# Mutating a nanobody against ribosomal protein uL23

The starting design is a 113-residue nanobody modelled against uL23, a large ribosomal subunit protein from Mycoplasmatota. All structures here, and all judgments about binding, come from computation rather than measurement.

Target: MAKVVDAKYYDLLRTPIITENSMQLVESANRYTFKVPKTANKVEIKKAVEAVFGVEVIKVNTITVLPKYKKVGKYAGLKPGYKKAIVQLKEGQKIPAFAV

Starting binder: QVQLQESGGGLVQPGGSLRLSCAASGTVSNMLMMGWYRQAPGKERELVASIVTPDRTVYAESVEGRFTISRDNVKNTLYLQMNSLKPEDTAMYYCRDQIYDSWGQGTQVTVSS

A model of the two together, with the target as the first chain:
Amino acid sequence: MAKVVDAKYYDLLRTPIITENSMQLVESANRYTFKVPKTANKVEIKKAVEAVFGVEVIKVNTITVLPKYKKVGKYAGLKPGYKKAIVQLKEGQKIPAFAV
Amino acid sequence: QVQLQESGGGLVQPGGSLRLSCAASGTVSNMLMMGWYRQAPGKERELVASIVTPDRTVYAESVEGRFTISRDNVKNTLYLQMNSLKPEDTAMYYCRDQIYDSWGQGTQVTVSS
């Protein structure tokens, strides 16, 4: 089923974070982790996840990851910070892309 | 990692059609959270269409009703059928696998009379 989505919402959910720890949260608590812009707030994140995936979000937690200074070969630069969003879905709902 | 190769771009008249293809290879995802983005000169890259779940496909408002995203999981290929093209659709079109944060090199679409 096609759905019109403001591109801002989809782009706000930059990259799912898929690690051993984040997948345990999916299994144990129905919580999904995304990398979002530092400027995103919980209301925006909830709206984006609901609009993009067609689910009901009951809780959002955020963790700010600070920028890190990093040297890569002959270059040194600032690795930009980001925000982790941990989004809990209504019981019985899932995001199948996390079944990797 | 996944490798993405777009094809099908070109020059087309307003009102025309093109079909873009994105062949995925390597460590291929389940073809979910895969989609098309575009970037016009002087503008930020924007979402065009994405398959987010097996039964949920999302479109930017500017292309709804004109573009259709689809996939072939046997061929690991993502498609974008673009109909009723307008000059505003002129851009470099990129395939993205959001799970692996991977992008193709892009294919140019130019809509001009």

Numbering is sequential along each chain, with no antibody scheme. The binder's CDR2 runs alongside the target's N-terminus, making backbone hydrogen bonds with M1, K3 and V5. Binder residues Y37, L47, S50, V58 and Q98 surround target Y10. CDR3 reaches the target loop from L13 to I18, while CDR1 rests on target P16, F53 and A97. Each mutation is made in the binder and compared with the best design so far.

1. With Y59S in place, predicted binding is stronger than for the starting design. This CDR2 position loses its contact with target A2 but keeps its backbone hydrogen bonds to target K3 and V5. The ring seems dispensable, though the contacts do not explain the gain. Y59S is carried forward.

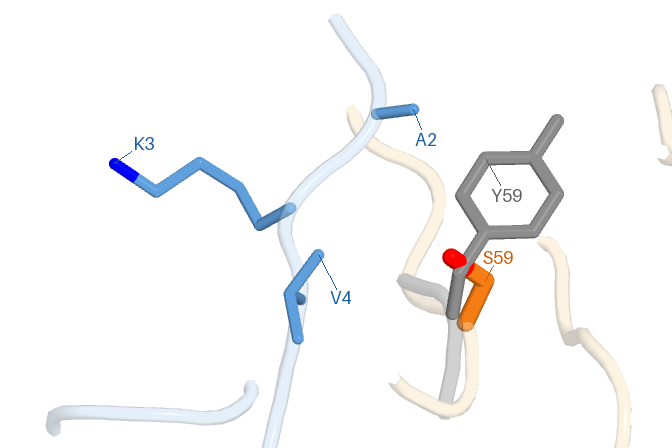
Y59S near target A2, K3 and V4, with the old side chain gray, the new one orange and target residues blue. Only one of the repeated predictions is pictured each time, with dashes for its possible hydrogen bonds; only those that persist from model to model count as bonds in the text.

2. The computed outcome of T57Y is no real change in binding. Tyrosine adds packing against target A2, K3 and V4, and the position's backbone bonds shift from target M1 and K3 to K3 and V5. Binder S59 loses its own bond to V5, so gains and losses may cancel. T57 stays.

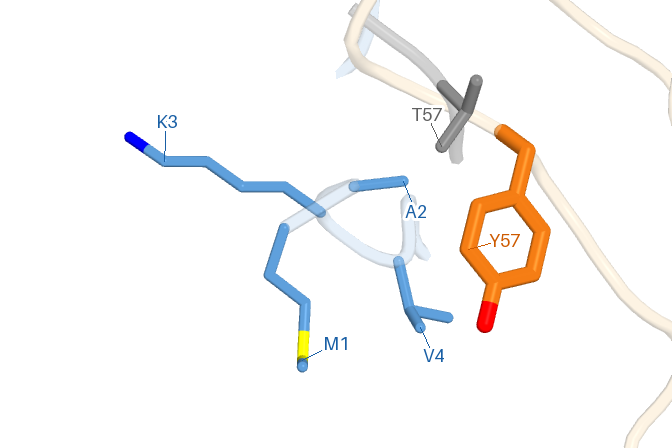
T57Y with target M1, A2, K3 and V4.

3. Once T53V is introduced, the modelled interaction weakens sharply. Both side chains touch target P96, so the contacts offer no explanation. Valine is nearly threonine's shape but lacks its hydroxyl, which may help organize CDR2.

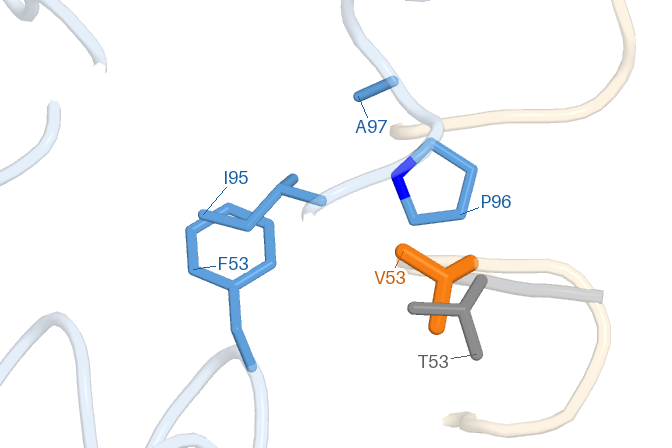
T53V with target F53, I95, P96 and A97.

4. The Q98F variant, modelled with the target, is seemingly a weaker binder. In CDR3, glutamine hydrogen-bonds to target Y10 and the backbone of L13 and R14. Phenylalanine gives up those bonds while extending its packing to target L13, T15, P16 and F34. Broader contact apparently cannot replace polar partners here.

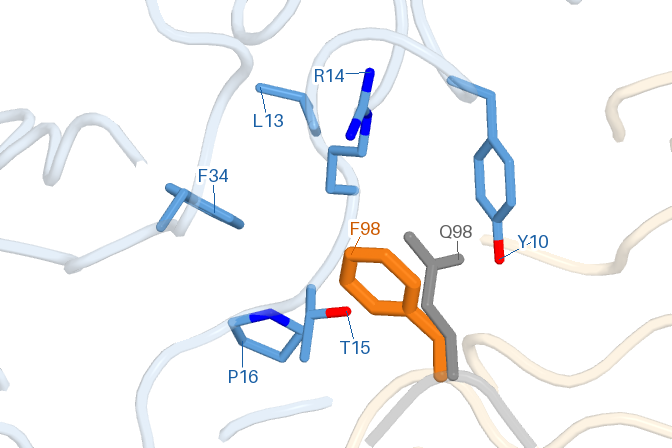
Q98F with target Y10, L13, R14, T15, P16 and F34.

5. In silico, T53F should lower affinity greatly. Threonine sits against target P96, but the mutant has no reliable pose from which to read contacts. Bulk could contribute, although it would not account for the valine result.

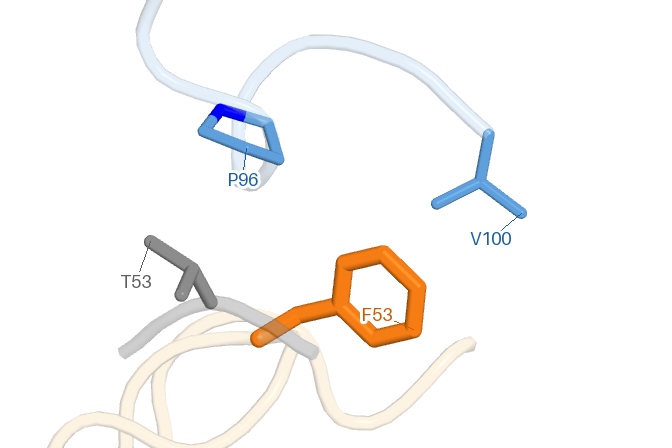
T53F with target P96 and V100.

6. Against the target, T53I is predicted to perform far worse than the best design so far. Again the placement is uncertain. Valine, phenylalanine and isoleucine all remove the hydroxyl, suggesting that threonine's polarity matters.

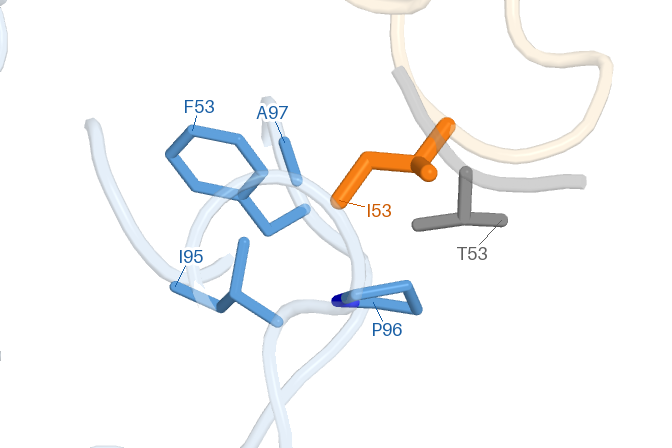
T53I with target F53, I95, P96 and A97.

7. With L32T in place, predicted binding is about the same. Leucine in CDR1 lies against target P96 and A97, whereas threonine only grazes A97. That packing may contribute little, or be offset by new contacts from binder T53 and T57. L32 stays.

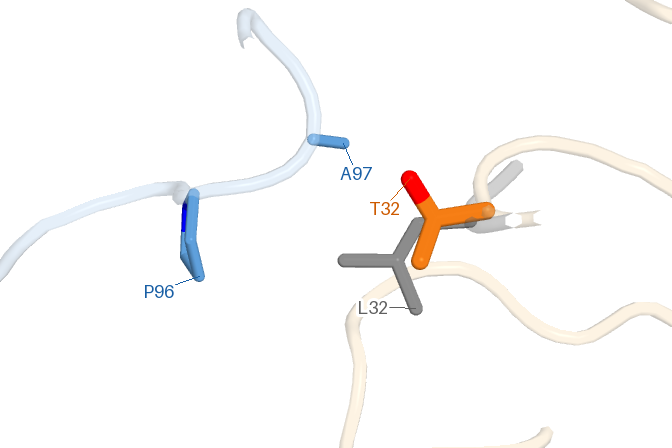
L32T with target P96 and A97.

8. The computed outcome of D101Y is a gain in binding. Aspartate in CDR3 hardly reaches target T15. Tyrosine packs against target I18 and hydrogen-bonds to the backbone of P16 and I18. Its combination of ring and hydroxyl probably suits a loop offering both nonpolar surface and free backbone groups. D101Y joins Y59S in the best design so far.

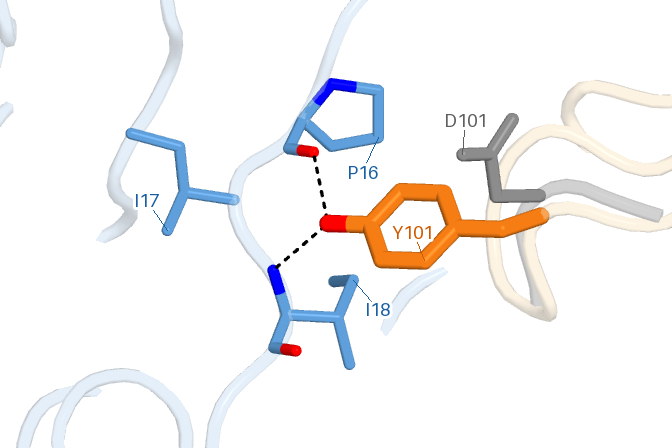
D101Y with target P16, I17 and I18, the old binder laid onto the new pose.

9. Once S29R is introduced, the modelled interaction weakens. Serine in CDR1 has no persistent target contact. Arginine bonds to the backbone of target A97, but binder N30 loses its bond there, so the long side chain may simply displace a better-placed partner.

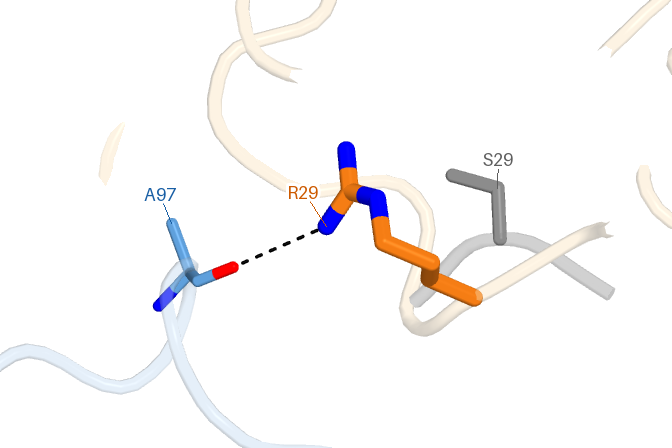
S29R with target A97.

10. The I99V variant, in the modelled complex, appears to be a much weaker binder. Isoleucine in CDR3 packs against target I18 and A97, while valine merely brushes P16 and I18. Losing a single carbon seems to leave this hydrophobic patch underfilled.

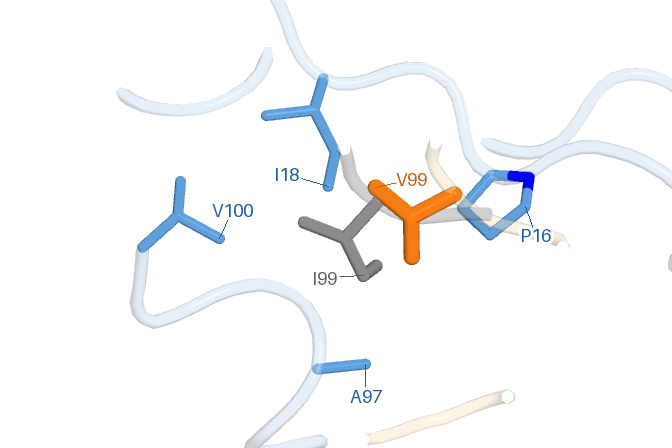
I99V with target P16, I18, A97 and V100.

11. In silico, L32F should reduce affinity steeply. The ring touches target P96 and A97 as leucine does, but binder N30 and Y101 lose hydrogen bonds to the target backbone. Since the smaller threonine is tolerated, extra bulk plausibly pushes these partners out of position.

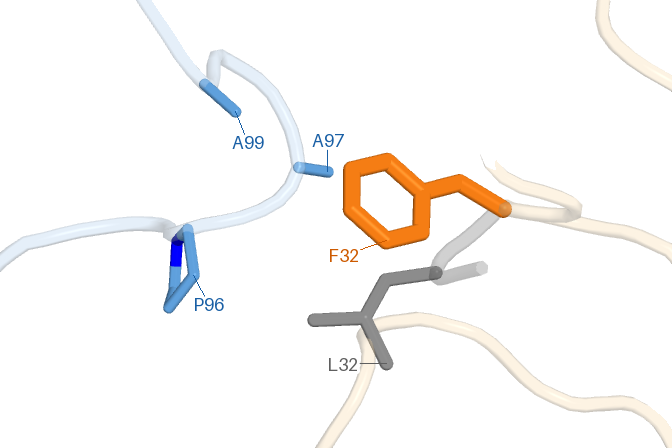
L32F with target P96, A97 and A99.

12. The N30L variant is predicted to fare far worse than the best design so far. Asparagine in CDR1 hydrogen-bonds to the backbone of target P96 and A97. Leucine, similar in size but nonpolar, makes no lasting contact, and binder Y101 also loses its bond to target I18. The amide probably anchors this edge of the interface.

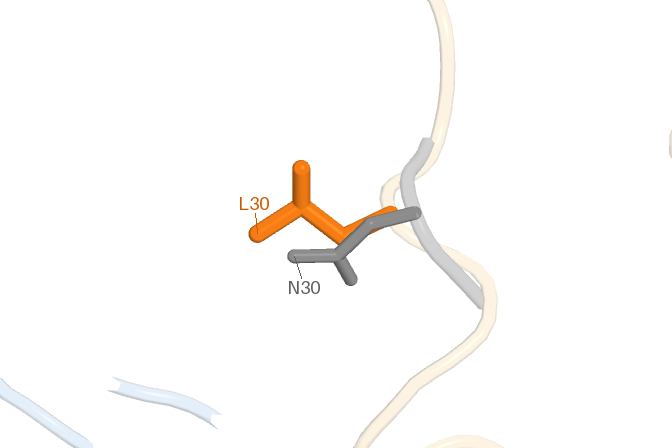
N30L, with the old binder laid onto the new pose and no target residue close enough to draw.

13. With D55G in place, predicted binding is much weaker. Aspartate in CDR2 pairs with target K3 through its backbone, which glycine could also do, yet no dependable pose emerges. Added flexibility or the lost negative charge may unsettle the loop.

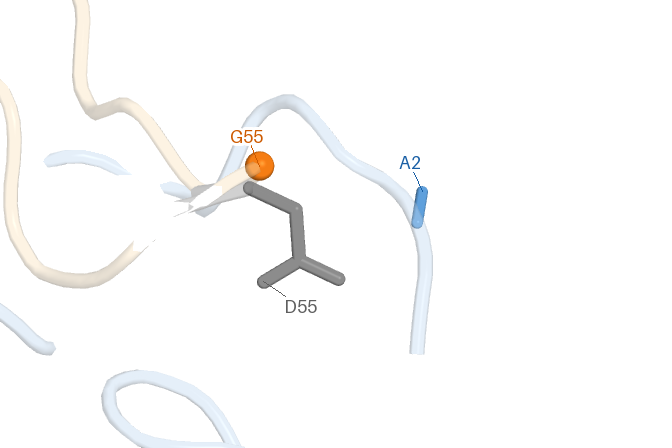
D55G with target A2.

14. The computed outcome of V52L is improved binding. Binder V52, in CDR2, touches target Y10, V52 and F53. Leucine trades target F53 for V5, and binder Y37 and Q98 gain hydrogen bonds to target Y10. The longer side chain likely fills this hydrophobic site better. V52L is carried forward.

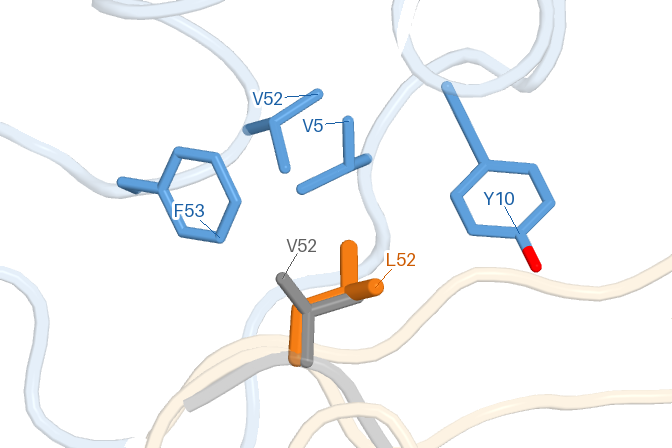
V52L with target V5, Y10, V52 and F53.

15. Once Y101T is introduced, the modelled interaction slackens. Tyrosine's packing on target I18 and its bonds to the P16 and I18 backbone disappear. Threonine also has a hydroxyl, but is presumably too short to deliver it.

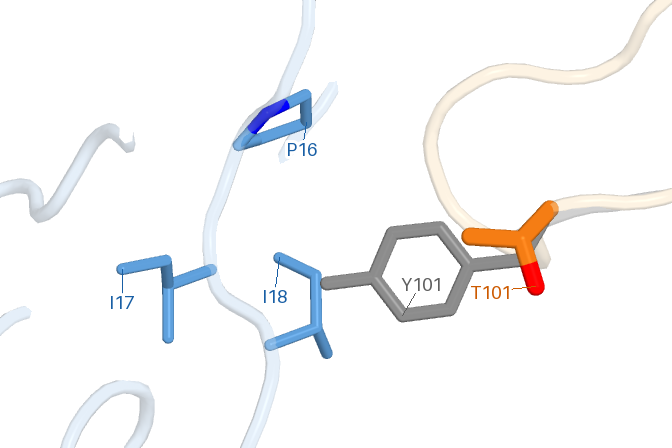
Y101T with target P16, I17 and I18.

16. The V58I variant, modelled with the target, seems a far weaker binder. Valine in CDR2 contacts target A7 and Y10. Isoleucine keeps only Y10, and binder R56 loses contact with target V5. The space may be too tight for another carbon.

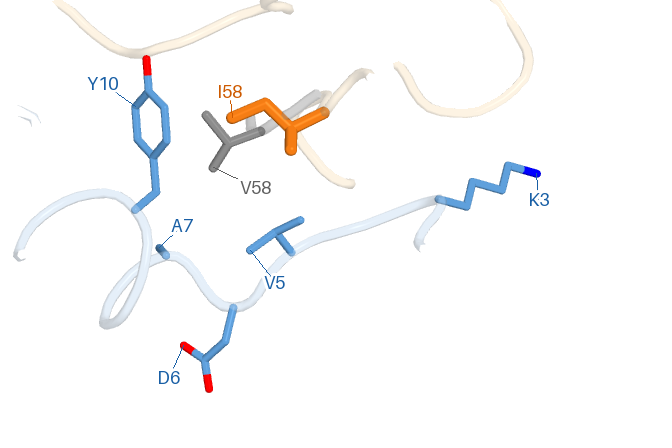
V58I with target K3, V5, D6, A7 and Y10.

17. In silico, Y101D should lower affinity substantially. Restoring the original aspartate removes tyrosine's contacts with target P16 and I18 and supplies no stable replacement. As with threonine, a short side chain apparently cannot reach this loop.

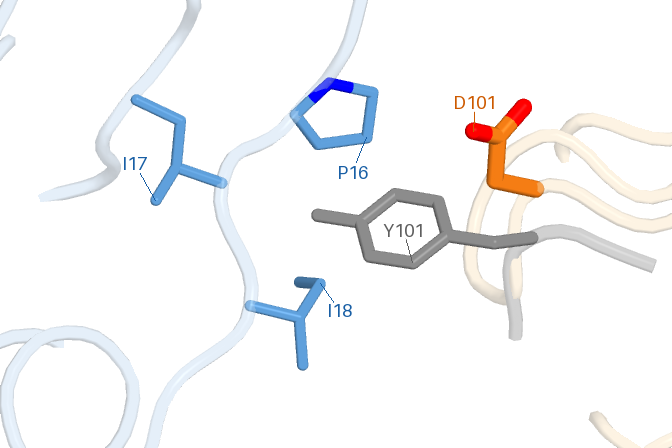
Y101D with target P16, I17 and I18.

18. Against the target, N30Y is predicted to do far worse than the best design so far. Asparagine bonds to the backbone of target P96, whereas the mutant cannot be placed with confidence. Together with the leucine result, this suggests a need for a compact polar side chain.

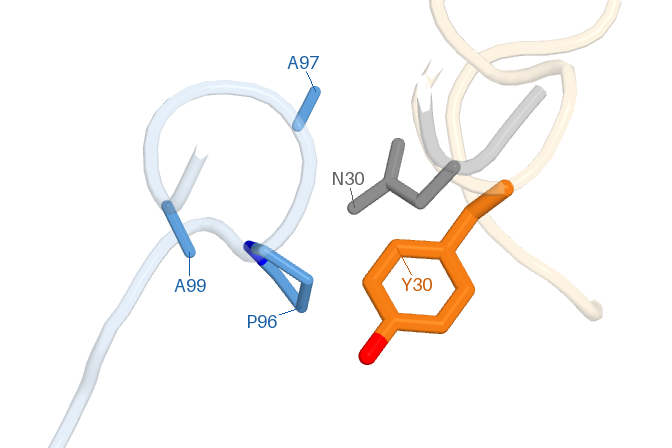
N30Y with target P96, A97 and A99.

The best design overall carries V52L, Y59S and D101Y. Its interface is modelled with confidence, and it is predicted to bind far better than the starting design.

Final binder: QVQLQESGGGLVQPGGSLRLSCAASGTVSNMLMMGWYRQAPGKERELVASILTPDRTVSAESVEGRFTISRDNVKNTLYLQMNSLKPEDTAMYYCRDQIYYSWGQGTQVTVSS

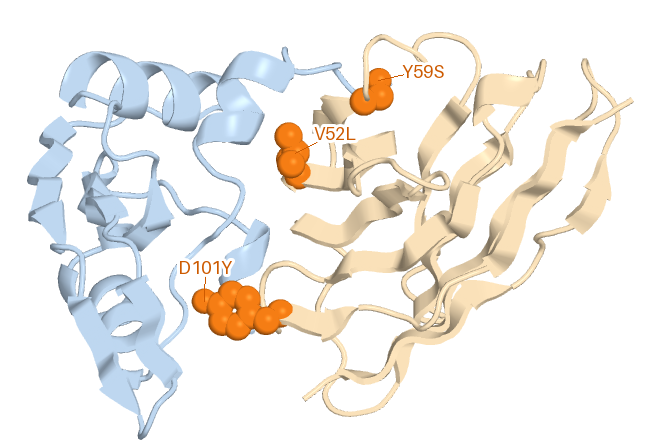
The final complex, with the target pale blue, the binder pale orange and the side chains that differ from the start as orange spheres.

For this target, the predictions favor closely fitted hydrophobic side chains: leucine at binder 52 against target V5, Y10 and V52, valine at 58 against target A7 and Y10, and isoleucine at 99 against target I18 and A97. They also favor polar groups that reach the target backbone, with binder N30 bonding to P96, Q98 to R14, and Y101 to P16 and I18. CDR2 does best with its backbone paired along target K3 and V5, with T53 and D55 retained, and with serine rather than tyrosine at 59. Binder 57 tolerates tyrosine and 32 tolerates threonine, without predicted benefit.

The predictions argue against nonpolar replacements at binder 30, 53 and 98, added bulk at 29, 30, 32 and 58, glycine at 55, and shorter side chains at 99 and 101.